Client: The target is the ribonuclease VapC from Spirochaetota: MILIDSSAWIEYYRPDGLAEIKKAVSFAIQENTAAVNGIVKVEILVFSSNKGDYKKLLSDFASFHWLELKQDVFDLASEMGRELRRKGITIPATDLIIAACARVNNTSLIHFDNHFEKIAQFYSLQTISPLRKHKKN

The starting nanobody is: QVQLVESGGGLVQAGGSLRLSCAASGSNFAFLSSGWYRQAPGKQRELVATITSDGSTNYADSVKGRFTISRDNAKNTVYLQMNSLKPEDTAVYYCRHWWDLFGIREDYWGQGTQVTVSS

A model of the two together, with the target as the first chain:
């Protein structure tokens, strides 16, 4: 399964969204590996502009794998967030929870938010993003 | 990149019919709202008809009962059926698509197709 962050869903639905993200998200959907959680669902549905779009988004998200947010996810998010703050790095709680969800479930994460690349510098988090830094030769 | 291609324009006698098509490239056409606009020589561009992403329609008073806007999401296409055409319908017809989701507004226009109605 591949967890898809709200920042990637925005690029996927956006007509002129980034081709790399659209391809990665489309592939995950086509292979029936796309996953979401409760935070991602809320973040996307809140911004629907009318009832018709809301119903379409709700229907789309009903077809994806659901990753439940259990206590171990919240504990891990809290631990990562505390350790990062000690290093001078502040990550929003929602992004910490999404990253922890991917780690607990051993999934890759498709995103377009630098916060996840900052987390990946210190924790095992497999990211799929145009923002991913490449190794120097 | 979203690209819009209009077709179906041409020359027609008064009382005749034409069907305009606007094919959109790209994904997620179902979340776009669409419309047709027209511009006659020496006049401002005016709204003809709109169809929202949820299928709600709106028409200019001058075309109500004669024109019908519709969409086919499977073909990424919006149509304008124009019946009972009048010489005053002569104009360049432009397809417009717009996106207004996630607090982001994006707007796309076609190049236009000529409709000429002879008396």
């Amino acid at each position: 399964m591949i967890l898809i962050d709200s920042s990637a869903w925005i690029e996927y639905y956006r007509p002129d969204g980034l081709a790399e993200i659209k391809k990665a998200v489309s592939f995950a959907i086509q292979e029936n590996t796309a996953a979401v959680n409760g935070i991602v669902k809320v973040e996307i549905l809140v911004f629907s502009s009318n009832k018709g779009d809301y119903k379409k988004l709700l229907s789309d998200f009903a077809s994806f794998h659901w990753l439940e947010l259990k206590q171990d996810v919240f504990d891990l998010a809290s631990e990562m967030g505390r350790e990062l703050r000690r290093k001078g790095i502040t990550i929003p709680a929602t992004d910490l929870i999404i990253a922890a969800c991917a780690r607990v479930n051993n999934t890759s994460l498709i995103h377009f938010d630098n916060h996840f690349e900052k987390i990946a510098q210190f924790y095992s988090l497999q990211t799929i993003s145009p923002l991913r830094k490449h190794k120097k030769n | 990149q979203v690209q819009l291609v209009e077709s179906g324009g041409g020359l027609v006698q008064a009382g005749g019919s034409l069907r305009l098509s606007c094919a959109a490239s790209g994904s997620n056409f179902a979340f776009l709202s669409s419309g047709w606009y027209r511009q006659a020589p020496g006049k401002q561009r005016e709204l003809v008809a709109t169809i929202t992403s949820d299928g709600s329609t709106n028409y200019a008073d001058s075309v109500k009962g004669r024109f019908t806007i519709s969409r086919d999401n499977a073909k990424n296409t919006v149509y304008l059926q124009m019946n009972s055409l009048k010489p005053e319908d002569t104009a360049v017809y432009y397809c417009r698509h717009w996106w207004d989701l996630f607090g982001i507004r994006e707007d796309y226009w076609g190049q236009g197709t000529q409709v000429t109605v002879s008396s």

Consultant: All the structures and changes in binding discussed here are a computational model's predictions, not experimental observations.

Client: Numbering straight along each chain, the first mutant is W99F in the binder's CDR3. W99 rests against the target's Y13, R14 and P15. What does the swap do?

Consultant: It is favored by the calculation and becomes the working design. F99 keeps those partners, and the binder's I104 now meets the target's R14. A smaller ring may cover this patch well enough while letting the loop settle closer.

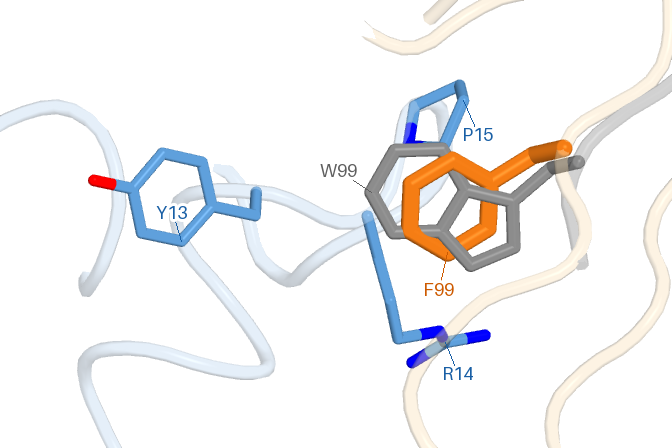
W99F beside target Y13, R14 and P15, with the old side chain gray, the new one orange and target residues blue. Each close-up shows one of several predicted models, with close polar atoms joined by dashes; a bond that most other predictions lack is treated as absent in the text.

Client: What about Y108V, also in CDR3? Y108 lies against the target's P15 and D16 and hydrogen-bonds to D16.

Consultant: That mutant is expected to be a much weaker binder, and the model cannot place it reliably on the target. Valine has neither a flat ring to lay against proline nor a hydroxyl for aspartate, and either loss could matter.

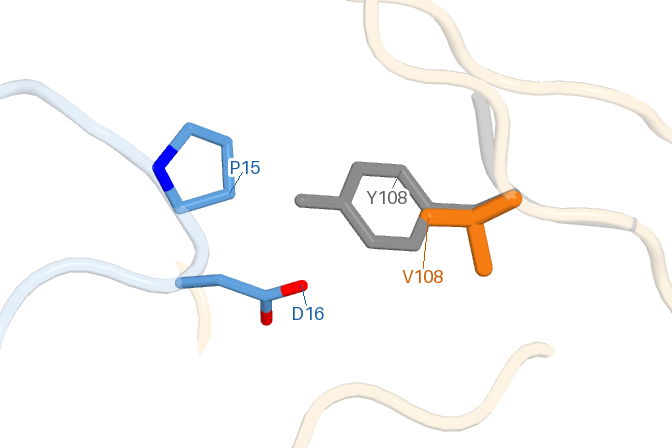
Y108V laid onto the earlier design's pose, with target P15 and D16.

Client: The binder's F102 sits among the target's I10, Y13, I44 and F47. How does F102W fare?

Consultant: The calculation is about neutral, so F102 stays. Tryptophan keeps those neighbors, reaches the target's L57 and hydrogen-bonds to the backbone of I44. Meanwhile, the binder's I104 loses its contact with R14. The hydrophobic pocket seems to have room for the larger ring, but the gains and the loss may cancel.

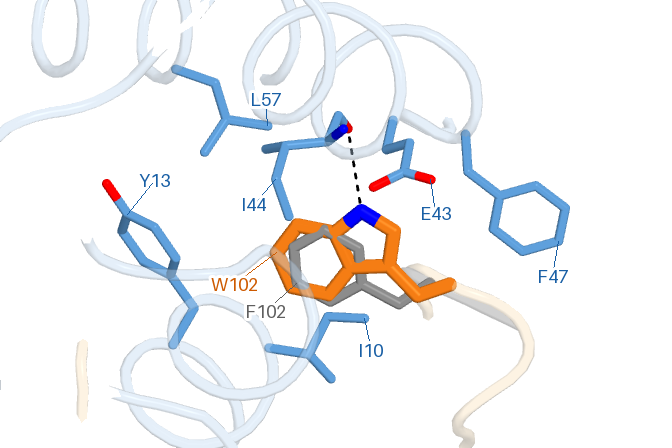
F102W among target I10, Y13, E43, I44, F47 and L57.

Client: And S56R in CDR2, where the binder's serine has no consistent contact with the target?

Consultant: Predicted binding is essentially unchanged, and the swap is not kept. Arginine finds no lasting partner either, so its length and charge probably have nothing to act on.

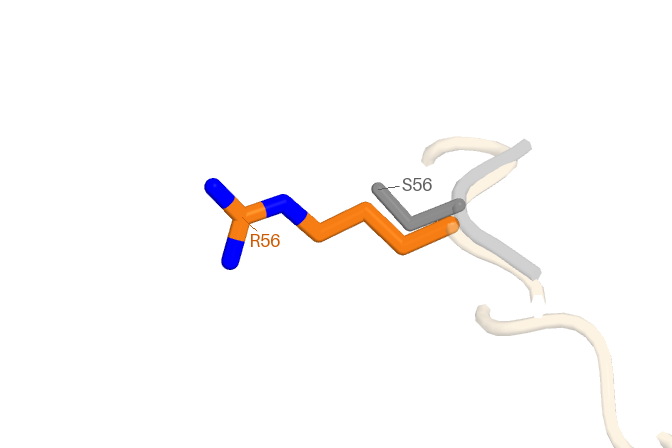
S56R, with no target residue near enough to be drawn.

Client: In CDR1, the binder's F31 nestles against the target's Y13, D53, K56 and L57. What happens with F31Q?

Consultant: The calculation strongly disfavors it and gives no dependable bound structure. A flexible, polar glutamine is probably a poor substitute for a ring that covers tyrosine, leucine and the hydrocarbon stretch of a lysine. The working design keeps F31.

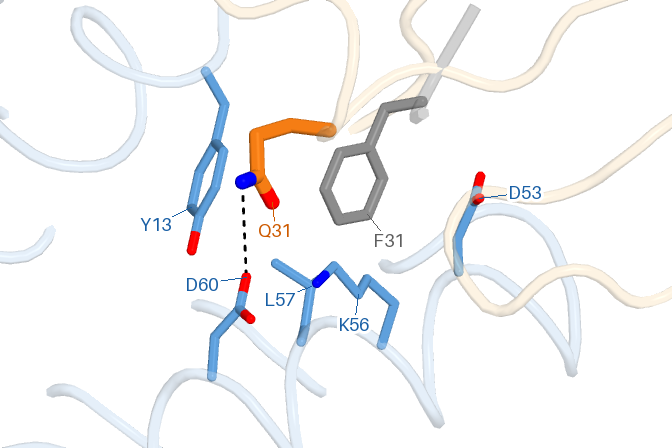
F31Q with target Y13, D53, K56, L57 and D60.

Client: Then how about F31W, against that same patch?

Consultant: It is expected to bind about as well as the working design, which stays as it is. W31 touches the same target residues, and the binder's D54 picks up the target's G52. The site appears to accept a bigger aromatic ring without rewarding it.

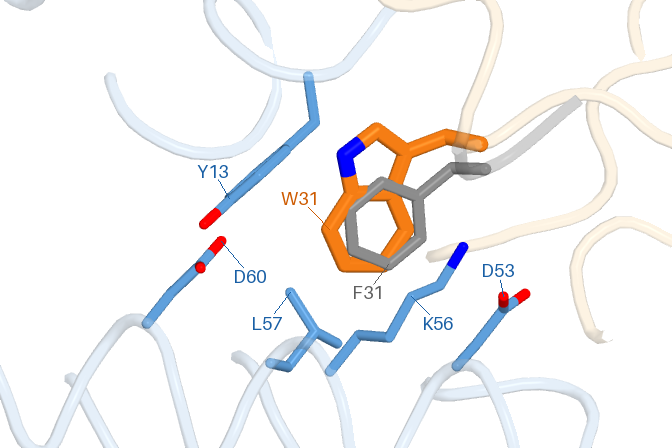
F31W with target Y13, D53, K56, L57 and D60.

Client: Next is N28L/S53Q/E106V. The binder's N28, in CDR1, touches the target's Y13 and hydrogen-bonds to the backbone of Y12. Its S53, in CDR2, hydrogen-bonds to the target's D53 and, through backbone, to K56. Its E106, in CDR3, forms a salt bridge with R14 while sitting near the like-charged D16.

Consultant: A much weaker binder is expected, with no trustworthy placement on the target. Leucine and valine cannot make the polar side-chain bonds of the residues they replace, and glutamine may be too long for the serine's spot. No single swap can be blamed, and none is kept.

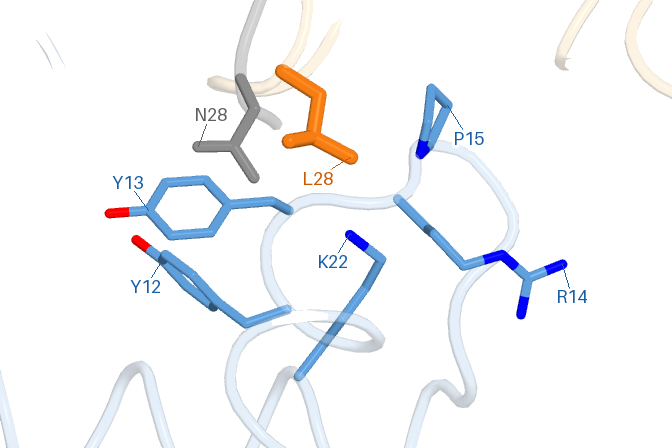
N28L laid onto the earlier design's pose, with target Y12, Y13, R14, P15 and K22.

Client: Back at the binder's F31, whose ring meets the target's Y13, D53, K56 and L57, what does F31Y do?

Consultant: It makes no appreciable difference to the calculation, so F31 remains. Tyrosine preserves those contacts and adds a hydrogen bond to the target's D60, which may do little more than replace bonds to water. Taken together, the swaps here suggest that the aromatic ring is what counts.

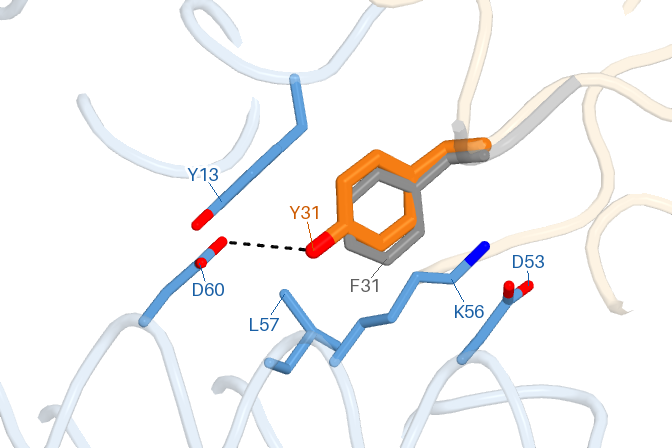
F31Y with target Y13, D53, K56, L57 and D60.

Client: The binder's D100, in CDR3, only grazes the target's S49. What is predicted for D100G?

Consultant: It is heavily disfavored by the calculation, and the bound arrangement becomes uncertain. So light a contact does not explain this. Glycine may loosen the stretch of loop that positions the binder's F99 and F102. D100 stays.

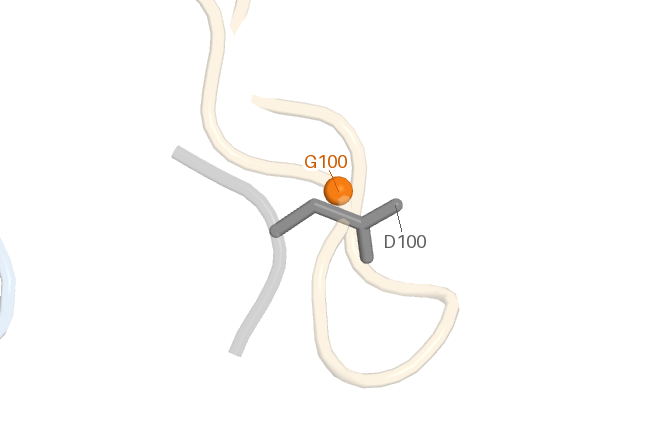
D100G laid onto the earlier design's pose, with no target residue close enough to show.

Client: Consider A30Y/D100N/L101M. The binder's A30, in CDR1, makes a backbone hydrogen bond to the target's K56. In CDR3, D100 brushes the target's S49 and L101 leans on S48.

Consultant: This mutant is expected to be a stronger binder and becomes the working design. Y30 lies against K56 in place of the hydrogen bond, M101 touches the target's F47 as well as S48, and N100 still just brushes S49. The binder's D54 gains contact with G52, while its S53 loses the backbone bond to K56 and its I104 slips away from R14. Broader nonpolar contact may be the benefit, but the credit belongs to the swaps as a group.

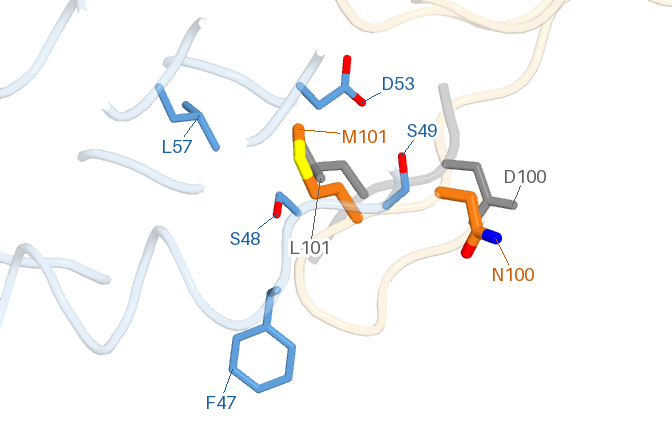
L101M and D100N with target F47, S48, S49, D53 and L57.

Client: What of D54E/N100L/I104L? The binder's D54, in CDR2, touches the target's N50 and G52 and hydrogen-bonds to the G52 backbone. In CDR3, N100 skims S49, and I104 skims I10 and R14.

Consultant: The calculation disfavors the combination, so it is dropped. Yet E54 keeps the old contacts, L100 makes a backbone hydrogen bond to S49, and L104 sits against R14. The binder's M101 also reaches the target's D53, and its F102 forms a backbone-to-backbone bond with F47. These contacts do not account for the outcome, and more contact need not mean better predicted binding.

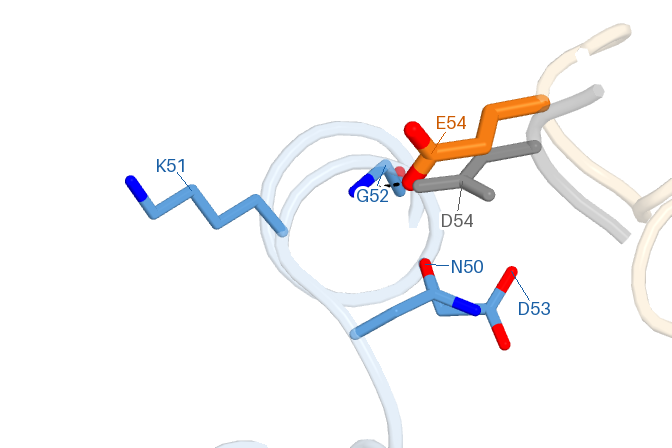
D54E with target N50, K51, G52 and D53.

Client: The binder's F99 rests on the target's Y13, R14 and P15. How does F99Y compare?

Consultant: It is expected to be a weaker binder, so F99 is retained. Tyrosine holds on to R14 and P15 but loses Y13, and its hydroxyl gains no hydrogen bond to the target. Since phenylalanine also does better than tryptophan, this spot may prefer a compact ring with no polar group.

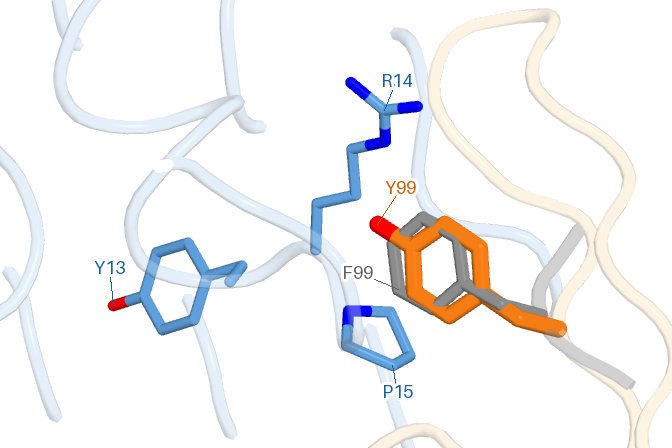
F99Y beside target Y13, R14 and P15.

Client: And N100G, where the binder's asparagine makes only glancing contact with the target's S49?

Consultant: Expected binding falls sharply, and the model settles on no reliable complex. N100 stays. Glycine is now costly in place of either aspartate or asparagine, which supports the inference that this position helps shape CDR3.

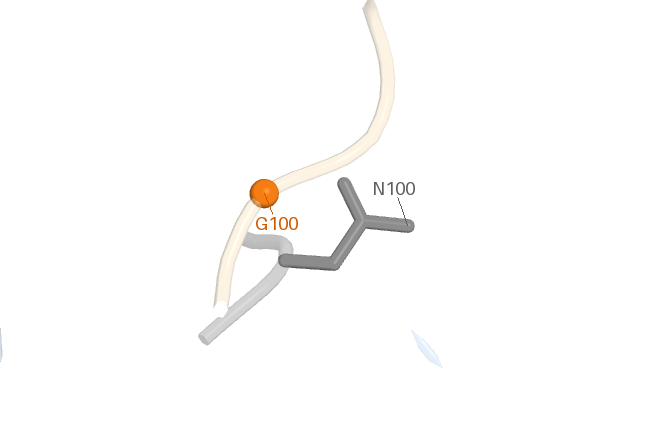
N100G laid onto the earlier design's pose, with no target residue within drawing range.

Client: Take F99Y/F102Y/Y108R, all in CDR3. F99 meets the target's Y13, R14 and P15, and F102 sits among I10, Y13, I44 and F47. Y108 covers P15 and D16, with a hydrogen bond to D16.

Consultant: The set is strongly disfavored by the calculation and is not kept. The binder shifts on the target, and both new tyrosines lose Y13, although Y102 hydrogen-bonds to the I44 backbone. R108 forms a salt bridge with D16 but gives up P15, and the binder's S53 loses a hydrogen bond to the target's N50. The new polar bonds apparently cannot make up for the lost ring contacts. F99Y is unfavorable alone, but the shares of the other swaps are unknown.

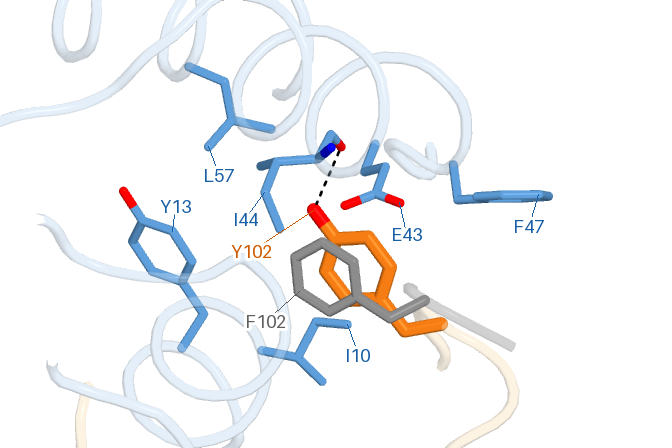
F102Y with target I10, Y13, E43, I44, F47 and L57.

Client: What about G26P/F102Y/G103S? The binder's G26, in CDR1, has no persistent target contact. F102 occupies the pocket of I10, Y13, I44 and F47, and G103 next to it lightly touches F47.

Consultant: That is expected to be a far weaker binder, leaving the working design unchanged. Y102 again bonds to the I44 backbone and loses Y13, while neither P26 nor S103 holds a target contact. The hydroxyl may displace the ring, or the loops may need backbone angles that glycine allows. This mutant cannot separate those explanations.

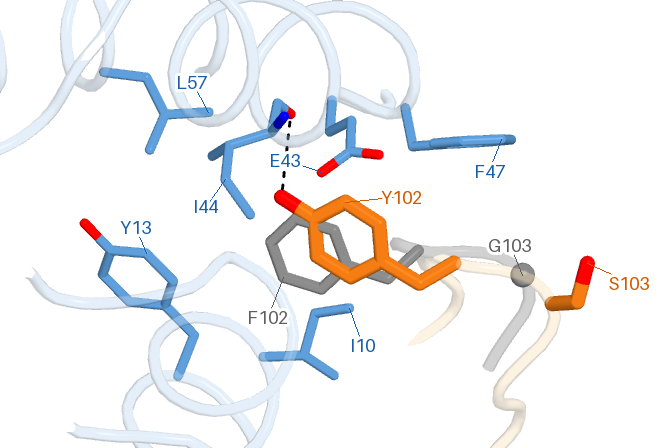
F102Y and G103S with target I10, Y13, E43, I44, F47 and L57.

Client: How does F102W do in the present working design, where F102 still contacts the target's I10, Y13, I44 and F47?

Consultant: This time the calculation favors it, and it is carried forward. As before, W102 adds the target's L57 and a hydrogen bond to the I44 backbone, probably through its ring NH. Now, however, the binder's I104 gains R14 instead of losing it, and M101 gains S49, although F99 loses Y13. The intervening A30Y/D100N/L101M may let the loop accommodate tryptophan better, so a neutral swap can be worth revisiting once its neighbors change.

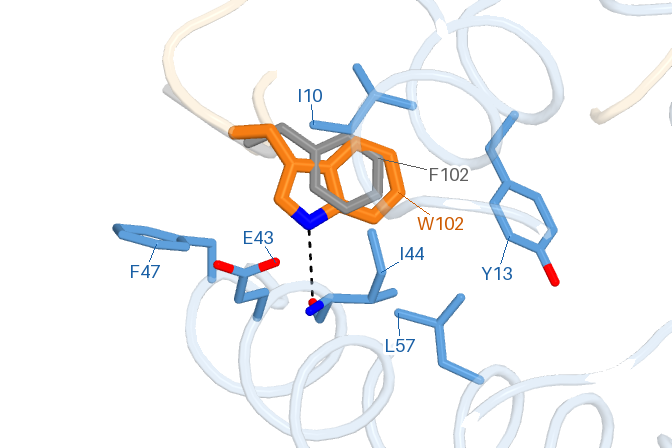
F102W in the later design, among target I10, Y13, E43, I44, F47 and L57.

Client: Which design comes out best overall?

Consultant: The one carrying A30Y/W99F/D100N/L101M/F102W. It is expected to be a much stronger binder than the starting nanobody, though its modelled interface is only moderately certain. Its sequence is: QVQLVESGGGLVQAGGSLRLSCAASGSNFYFLSSGWYRQAPGKQRELVATITSDGSTNYADSVKGRFTISRDNAKNTVYLQMNSLKPEDTAVYYCRHWFNMWGIREDYWGQGTQVTVSS

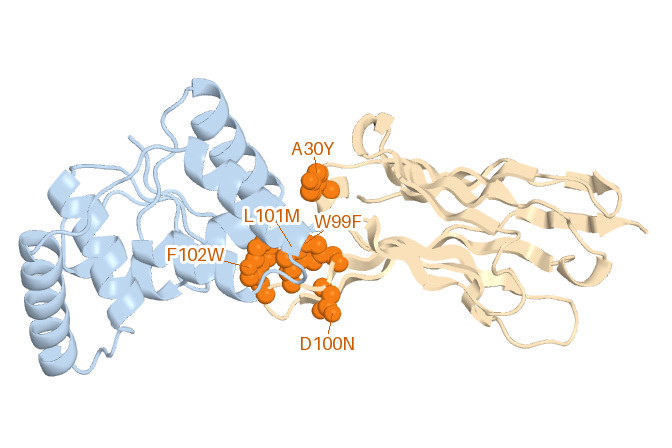
The whole final complex, with the target pale blue, the binder pale orange and the side chains that differ from the start as orange spheres.

Client: So what does this target want from a binder?

Consultant: The predictions favor aromatic side chains at a few key binder positions. At 102, tryptophan best suits the pocket of the target's I10, Y13, I44, F47 and L57, at least alongside Y30, N100 and M101, which are supported only as a group. At 31, phenylalanine, tyrosine or tryptophan can cover the target's Y13, K56 and L57. Phenylalanine is preferred at 99, against R14 and P15, and tyrosine at 108, against P15 and D16.

Around those rings, the predictions favor keeping the binder's polar N28, S53 and E106, though these too are tested only together. They argue against glycine at 100, glutamine at 31, tyrosine at 99 and valine at 108. Tyrosine at 102 is suspect, appearing only in strongly disfavored combinations. An added hydrogen bond or salt bridge seems a poor trade whenever it costs a well-seated ring its contacts.